Mutating an antibody Fv against a DUF1801 domain-containing protein

The target is a DUF1801 domain-containing protein from Gammaproteobacteria, or possibly one domain of it: MQGKDLRDLLEAHPDAKHHLSDANDYLVSYRFDTGTEVAFDPRTVKKCSVFLAKKPPAGLYHPDDLVIYEDDDEPSSALRRVSTKLASTRPLYRVRLKDPDLAKELLDWARLA

The starting Fv, numbered sequentially along each chain, is: VH: QVQLQESGPGLVKPSETLSLTCTVSGFTVSDNDWHWVRQAPGKGLEWLGVIYDSGTTNYNTPFTSRLTISVDTSKNQFSLKLSSVTAADTAVYYCARRYVSTLDHWGQGTLVTVSS VL: EIVLTQSPDFQSVTPKEKVTITCRASQSVEAFLHWYQQKPDQSPKLLIKHASELMSGIPSRFSGSGSGTDFTLTINSLEAEDAATYYCQQSYAEQVTFGQGTKLEIK

The two are predicted to dock like this:
Amino acid sequence: MQGKDLRDLLEAHPDAKHHLSDANDYLVSYRFDTGTEVAFDPRTVKKCSVFLAKKPPAGLYHPDDLVIYEDDDEPSSALRRVSTKLASTRPLYRVRLKDPDLAKELLDWARLA
Amino acid sequence: QVQLQESGPGLVKPSETLSLTCTVSGFTVSDNDWHWVRQAPGKGLEWLGVIYDSGTTNYNTPFTSRLTISVDTSKNQFSLKLSSVTAADTAVYYCARRYVSTLDHWGQGTLVTVSS
Amino acid sequence: EIVLTQSPDFQSVTPKEKVTITCRASQSVEAFLHWYQQKPDQSPKLLIKHASELMSGIPSRFSGSGSGTDFTLTINSLEAEDAATYYCQQSYAEQVTFGQGTKLEIK
């Protein structure tokens, strides 16, 4: 799915609001009513990924679509500009989103995580 | 109309390889995740493993040395091979589709008996 | 491995009565616990996903609750067609597991 599809899901989500954007929309972040933040590149035309502060349950991702950032990894320089919470979190998770239904369930889980 | 249908020999000799095929209609096999689950007579459900749309597999730990799950995209099928079978492998075998986090479509099941 | 323990293993019940089936996980599965119904000589059928979300076409007499380690399937005003074996299943871990099953019979 594309980054614009994920943006559309979050704009339609009753409990999520746009939080910050990087200057050229390299990354945008959304904040849920629970304080949870997620971030992604809205301009991705293929293989859109979302940054998450906690590891999702195995039923919400495919093994090949999960990237884990450990203490010595740097995910994206733009992340710090849109979410200090995510940028300072280790391990940090990034999930590739192939399916809008999977993405919606993952976001609903992330909100409560 | 979505259908999953198991097929294969109903009788397998001990020490041989159990081989089953699930024929899928209504979904594209390479775009979905596929599970095998079995049920010994009078017993509960036992998960065997999954093949993801990527071709990556994850097997239930006791079966990792004996189990192979694979996909044939040209026939829209996926299959199960279980080597070195014993009477304990006698069961009804189900194929199922995973949608997100649940098994939402199941085949009707096929009984495989392991006997001399 | 996450072990799911159901209770009771078997229950004989009168129509119209309320039935409660429990599932306990050996560690937290959050809300990633699902309930299946298996009628005699049939494949399992998904009833409830994510502990409490009733699947389309399932009668409203079925409900689910719980999170973490303790989960309940409730059938309010049991019907004769509800005679079946019920299984819980977790999708939290990479290793999928089922409960041992709860068989309901109608008196």

However plausible they look, the structures and binding effects described here are all computed, not measured.

The first mutant changes A to Y at position 31 of the light chain, in CDR-L1, where the alanine has no lasting contact with the target. It outperforms the starting design in silico. The tyrosine lies against target W109 and hydrogen bonds to its backbone, which probably accounts for the gain, although heavy R98 stops packing against target G59. This mutant becomes the reference, the design that further mutations are built on and compared with.

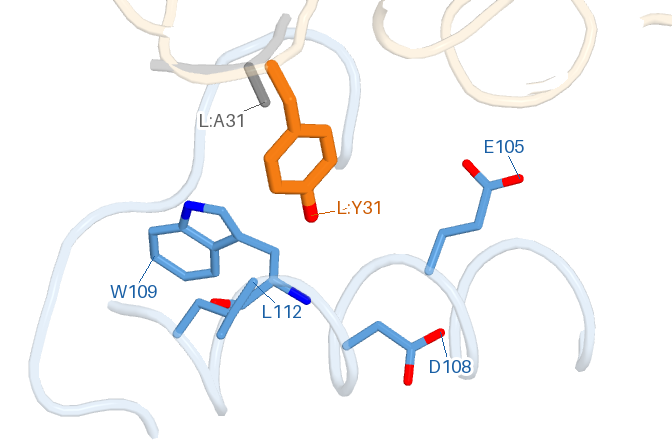
Light A to Y at position 31, with the old side chain gray, the new one orange, and target E105, D108, W109 and L112 blue. These views use one predicted model apiece and draw its polar contacts as dashes; some don't hold up in repeat predictions, and the text doesn't count them.

In CDR-H3, heavy R98 now hydrogen bonds to target H62 and the backbone of G59. Mutating R to I at position 98 leaves computed binding about where it was. Isoleucine finds no steady partner, and light K49 loses its salt bridge to target E105, while heavy Y99 engages target D99. These changes may offset one another, and the arginine stays.

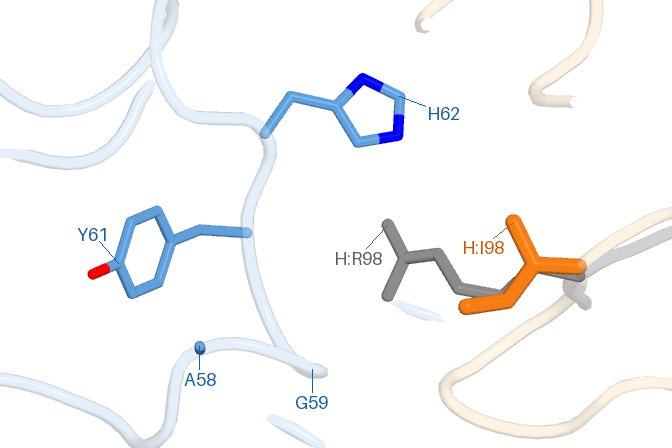
Heavy R to I at position 98, with target A58, G59, Y61 and H62.

Heavy D33, in CDR-H1, rests against target H62 and hydrogen bonds to it. The mutation of D to N at position 33 is predicted to destabilize the complex. Asparagine keeps the hydrogen bond but loses the packing, and a new bond from heavy R98 to the target A58 backbone does not compensate. A carboxylate may suit this histidine better than a neutral amide does, and the aspartate is retained.

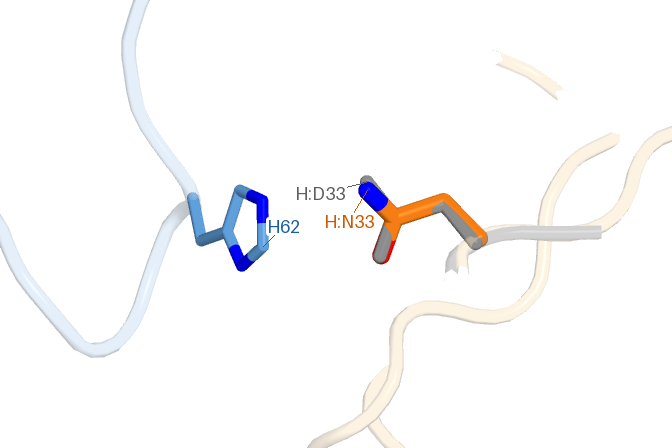
Heavy D to N at position 33, beside target H62.

Changing Y to F at position 31 of the light chain removes the hydroxyl from the residue that packs against target W109 and bonds to its backbone. The mutant comes out behind in the prediction. The ring still meets the tryptophan, but the hydrogen bond is gone, suggesting that an aromatic ring here needs its polar anchor, at least in this version of the loop. The reference keeps tyrosine.

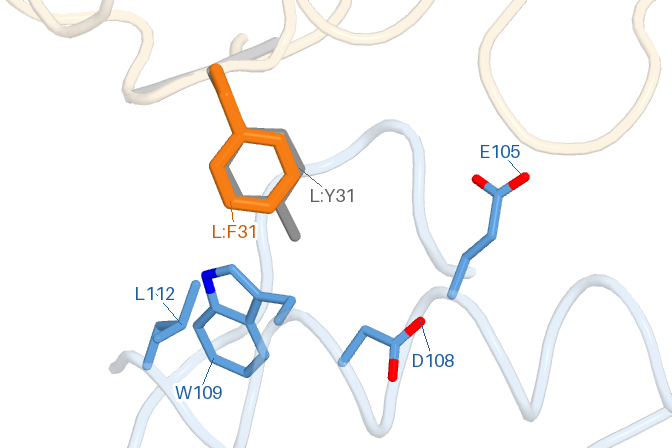
Light Y to F at position 31, with target E105, D108, W109 and L112.

In CDR-L3, light A93 only grazes target A58. With A to Q at position 93, computed binding goes down, and the mutation is dropped. Glutamine makes the same marginal contact. Elsewhere, heavy D53 loses a hydrogen bond to target H62 and heavy R98 gains one to the target Y61 backbone, but the contacts offer no clear explanation.

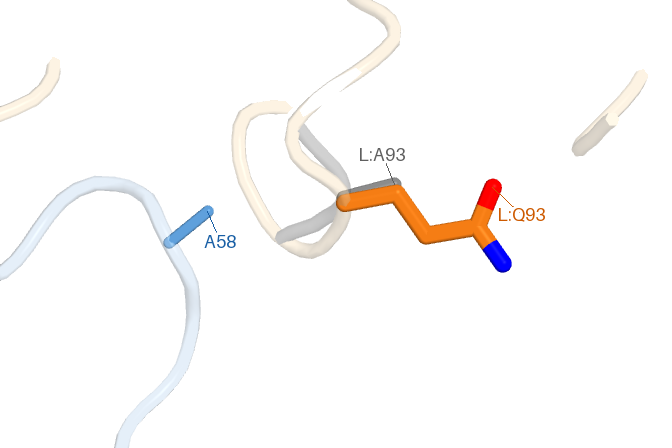
Light A to Q at position 93, beside target A58.

Its neighbor, light Y92, leans on target P57 and shares a main-chain hydrogen bond with target A58. The calculation is indifferent to Y to M at position 92, so the reference stands. Methionine preserves both contacts and is apparently an adequate nonpolar partner for the proline. Heavy R98 regains its packing against target G59, while heavy D53 lets go of target H62.

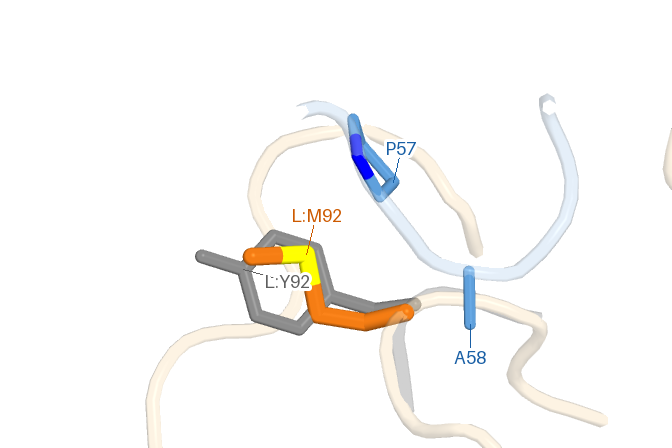
Light Y to M at position 92, with target P57 and A58.

Light F32, in CDR-L1, sits on a hydrophobic patch formed by target P57, L60 and W109. Mutating F to M at position 32 is predicted to stabilize the complex. Methionine keeps the proline and leucine contacts and gives up the tryptophan. Heavy S101 trades its contact with target G59 for a hydrogen bond to target E105, heavy R98 settles against that glycine, and heavy D53 loses its bond to target H62. A flexible side chain may fit the patch more easily than a rigid ring and let CDR-H3 adjust. This mutant, with light Y31 and M32, is the new reference.

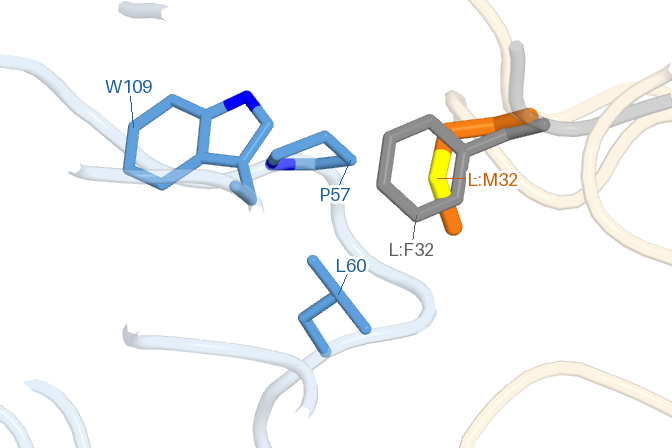
Light F to M at position 32, with target P57, L60 and W109.

Heavy V100, in CDR-H3, lies along a target helix at D101, L102 and E105. On changing V to P at position 100, computed binding goes up. Proline touches the same residues, and the adjacent heavy Y99 adds packing and a hydrogen bond with target D99. Since proline restricts the backbone, it plausibly holds the loop in a shape that suits this surface. It joins the two light-chain mutations in the reference.

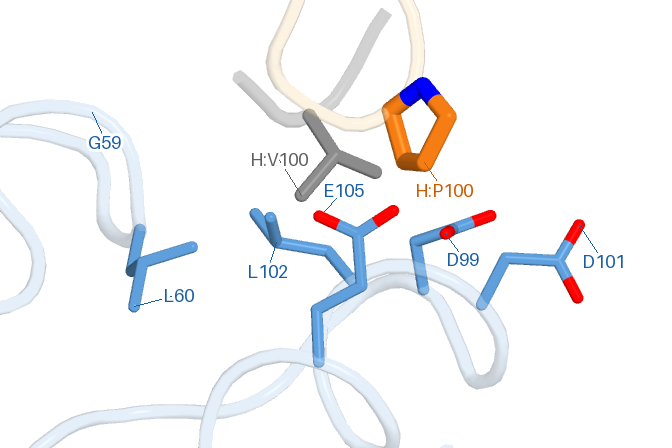
Heavy V to P at position 100, with target residues including D99, D101, L102 and E105.

In CDR-H2, heavy T56 hydrogen bonds to target D64. The mutant with T to R at position 56 runs level with the reference in silico and is not kept. Arginine forms a salt bridge with that aspartate and reaches target P63, but the cost of desolvating and ordering a long charged side chain may cancel the benefit.

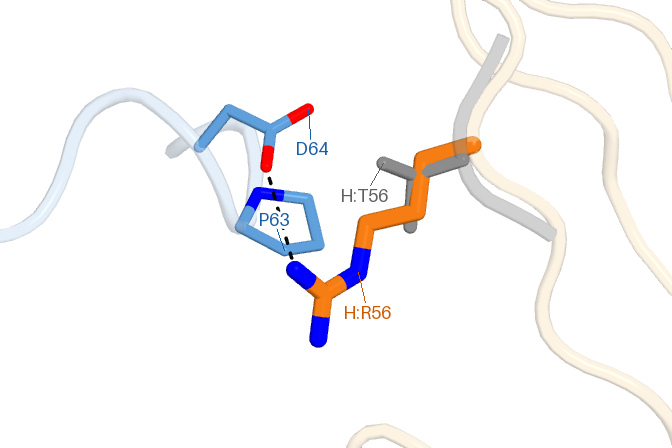
Heavy T to R at position 56, with target P63 and D64.

Back in CDR-H3, heavy S101 hydrogen bonds to target E105. The mutation of S to Y at position 101 is strongly disfavored by the calculation. Tyrosine spreads over target G59, L60, L102 and E105 and bonds to the L60 backbone. However, the serine's hydrogen bond disappears, heavy Y99 loses target D99, and heavy P100 loses target D101. The ring probably makes room for itself by displacing the rest of the loop. Serine stays.

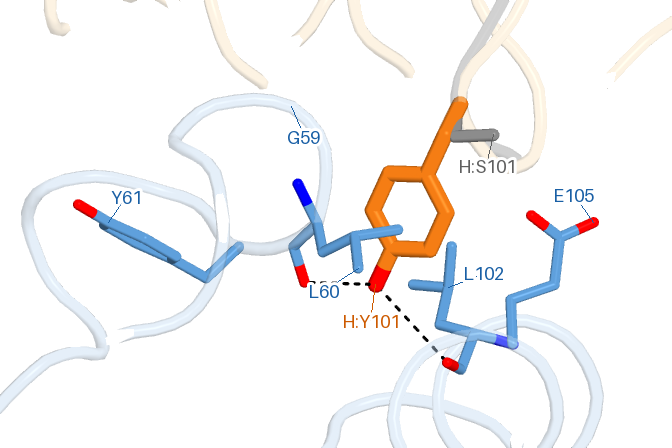
Heavy S to Y at position 101, with target G59, L60, Y61, L102 and E105.

Heavy R98 rests against target G59 in the current reference. Changing R to Q at position 98 has little effect on predicted binding and is not adopted. Glutamine just brushes the glycine, heavy D53 recovers its bond to target H62, and heavy S54 loses its packing against target D64, in what looks like an even exchange.

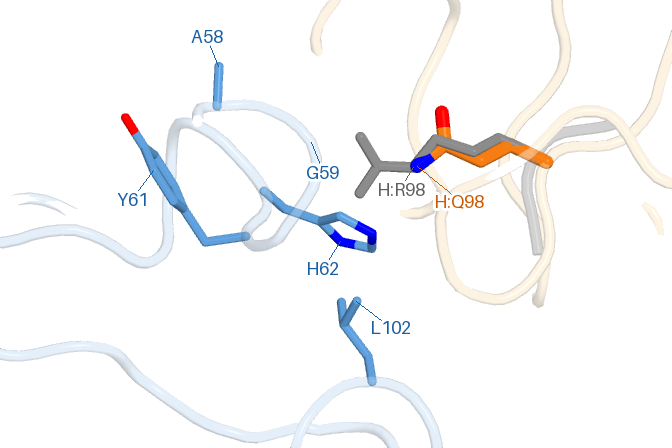
Heavy R to Q at position 98, with target A58, G59, Y61, H62 and L102.

Light Y31 still holds target W109 through packing and a bond to its backbone. A mutant with Y to K at position 31 comes out even in the prediction, leaving the reference unchanged. Lysine makes no persistent contact, but light M32 extends to target G59. With light M32 and heavy P100 in place, the interface may depend less on the tyrosine than it did earlier.

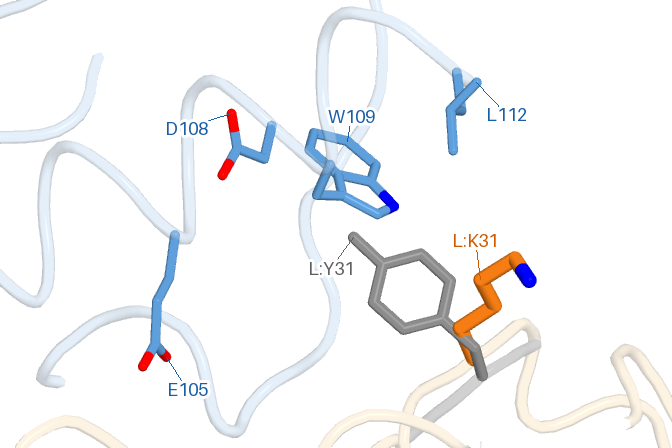
Light Y to K at position 31, with target E105, D108, W109 and L112.

Mutating Y to A at position 92 of the light chain removes the ring that lies against target P57. Computed binding holds steady. The proline contact goes, but the main-chain bond to target A58 survives, so the backbone seems to matter more here than the side chain. The reference retains tyrosine.

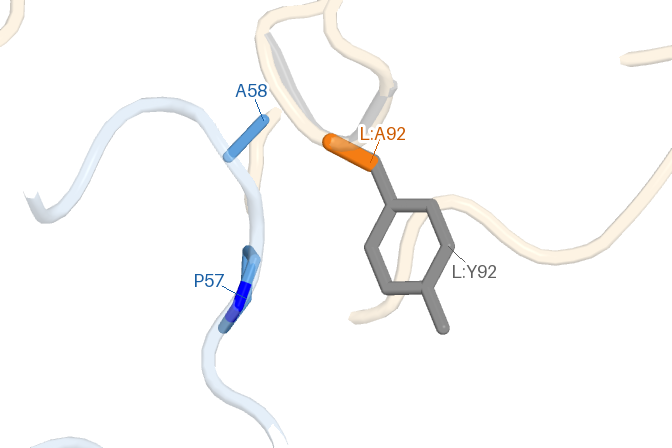
Light Y to A at position 92, with target P57 and A58.

Heavy S54, in CDR-H2, both touches and hydrogen bonds to target D64. The calculation neither favors nor disfavors S to T at position 54, and serine remains. Threonine reproduces both interactions, presumably because it offers the same hydroxyl and there is room for its methyl group.

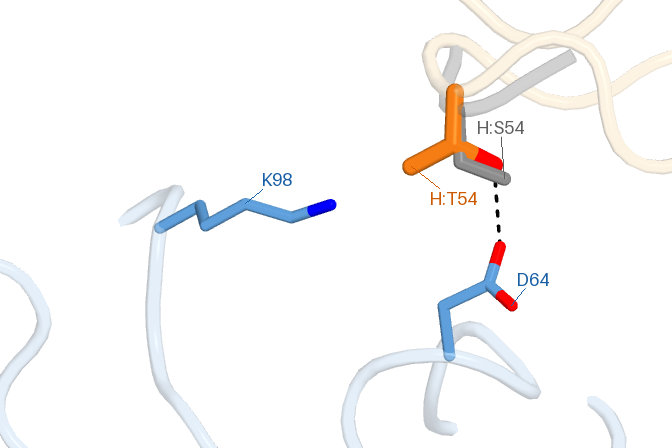
Heavy S to T at position 54, with target D64 and K98.

Another heavy-chain mutant changes R to H at position 98, replacing the side chain that meets target G59. It performs much like the reference in silico and is set aside. Histidine has no stable contact, and heavy S54 no longer packs against target D64. Taken with isoleucine and glutamine, this suggests that the arginine contributes little overall.

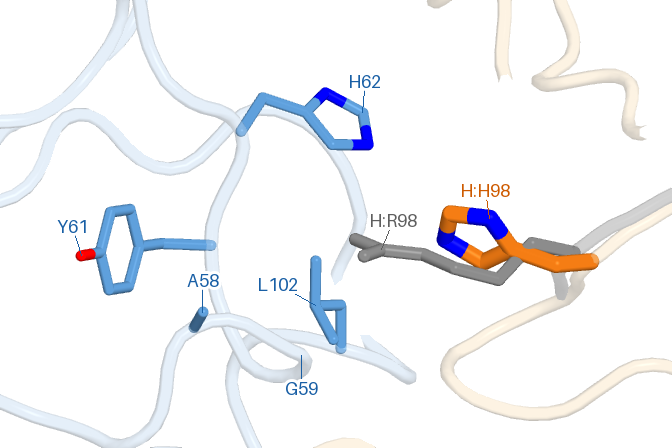
Heavy R to H at position 98, with target A58, G59, Y61, H62 and L102.

In the light chain, Y to G at position 31 removes the whole side chain that engages target W109. The predicted stability of the complex is about the same, and tyrosine stays. Glycine makes no lasting contact, while light M32 again picks up target G59. As with lysine, the neighboring methionine may be making up the difference.

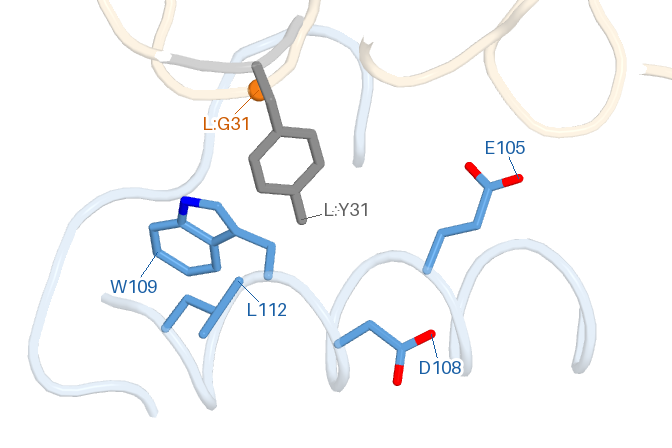
Light Y to G at position 31, with target E105, D108, W109 and L112.

Light S91, in CDR-L3, pairs with target G59 through a backbone hydrogen bond. The mutant with S to Y at position 91 ties with the reference in the prediction and is not carried forward. Tyrosine keeps that bond and covers target A58 and G59, and heavy R98 bonds to the target Y61 backbone. The ring appears to fit, but its extra contacts bring no evident benefit.

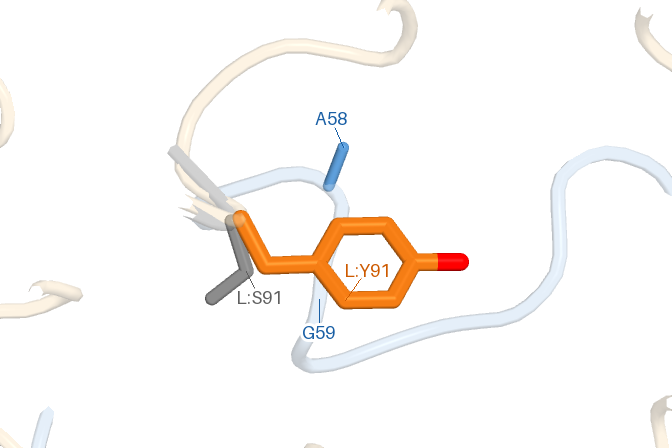
Light S to Y at position 91, with target A58 and G59.

Changing Y to R at position 92 of the light chain puts a charge on the residue that contacts target P57 and bonds to the A58 backbone. Computed binding is essentially unchanged, and the reference stands. Arginine maintains both interactions, consistent with a position that works mainly through its main chain.

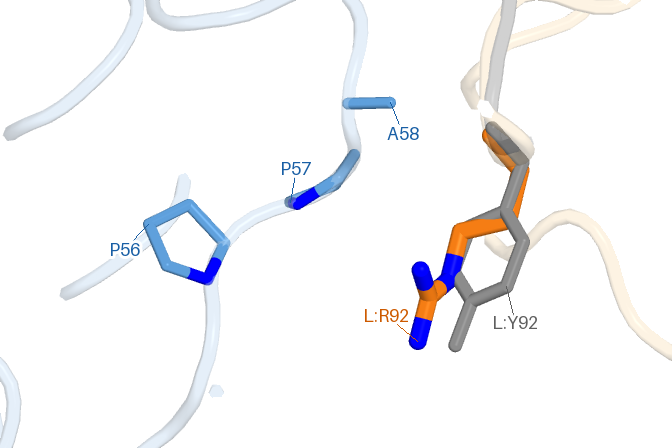
Light Y to R at position 92, with target P56, P57 and A58.

The best design carries A to Y at position 31 and F to M at position 32 of the light chain, with V to P at position 100 of the heavy chain. It far outperforms the starting Fv in silico, and its interface is predicted with confidence.

Its sequence is: VH: QVQLQESGPGLVKPSETLSLTCTVSGFTVSDNDWHWVRQAPGKGLEWLGVIYDSGTTNYNTPFTSRLTISVDTSKNQFSLKLSSVTAADTAVYYCARRYPSTLDHWGQGTLVTVSS VL: EIVLTQSPDFQSVTPKEKVTITCRASQSVEYMLHWYQQKPDQSPKLLIKHASELMSGIPSRFSGSGSGTDFTLTINSLEAEDAATYYCQQSYAEQVTFGQGTKLEIK

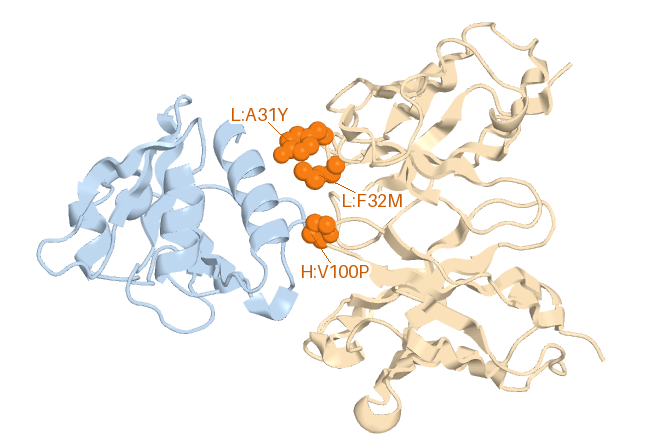
The final complex, with the target pale blue, the binder pale orange, and side chains that differ from the start as orange spheres.

Against this target, the predictions favor a compact CDR-H3 along the helix bearing D101, L102 and E105. That means proline at heavy 100 and a small polar serine at heavy 101, with heavy Y99 able to reach target D99 and D101. They prefer flexible, nonpolar methionine to phenylalanine at light 32, over target P57 and L60, and aspartate to asparagine at heavy 33, against target H62. At light 31, beside target W109, tyrosine is favored over alanine and phenylalanine in the early designs, although lysine and glycine match it once light M32 and heavy P100 are present.

Other positions are more permissive. Light 91 and 92 hold target G59 and A58 through backbone hydrogen bonds and accept every side chain tried. Heavy 54 and 56 tolerate alternative hydrogen bond donors for target D64, and heavy 98 shows no preference among the residues tested. The calculation disfavors glutamine at light 93, the neutral amide at heavy 33 and, above all, a bulky tyrosine at heavy 101, whose added contacts come with the loss of those made by its neighbors.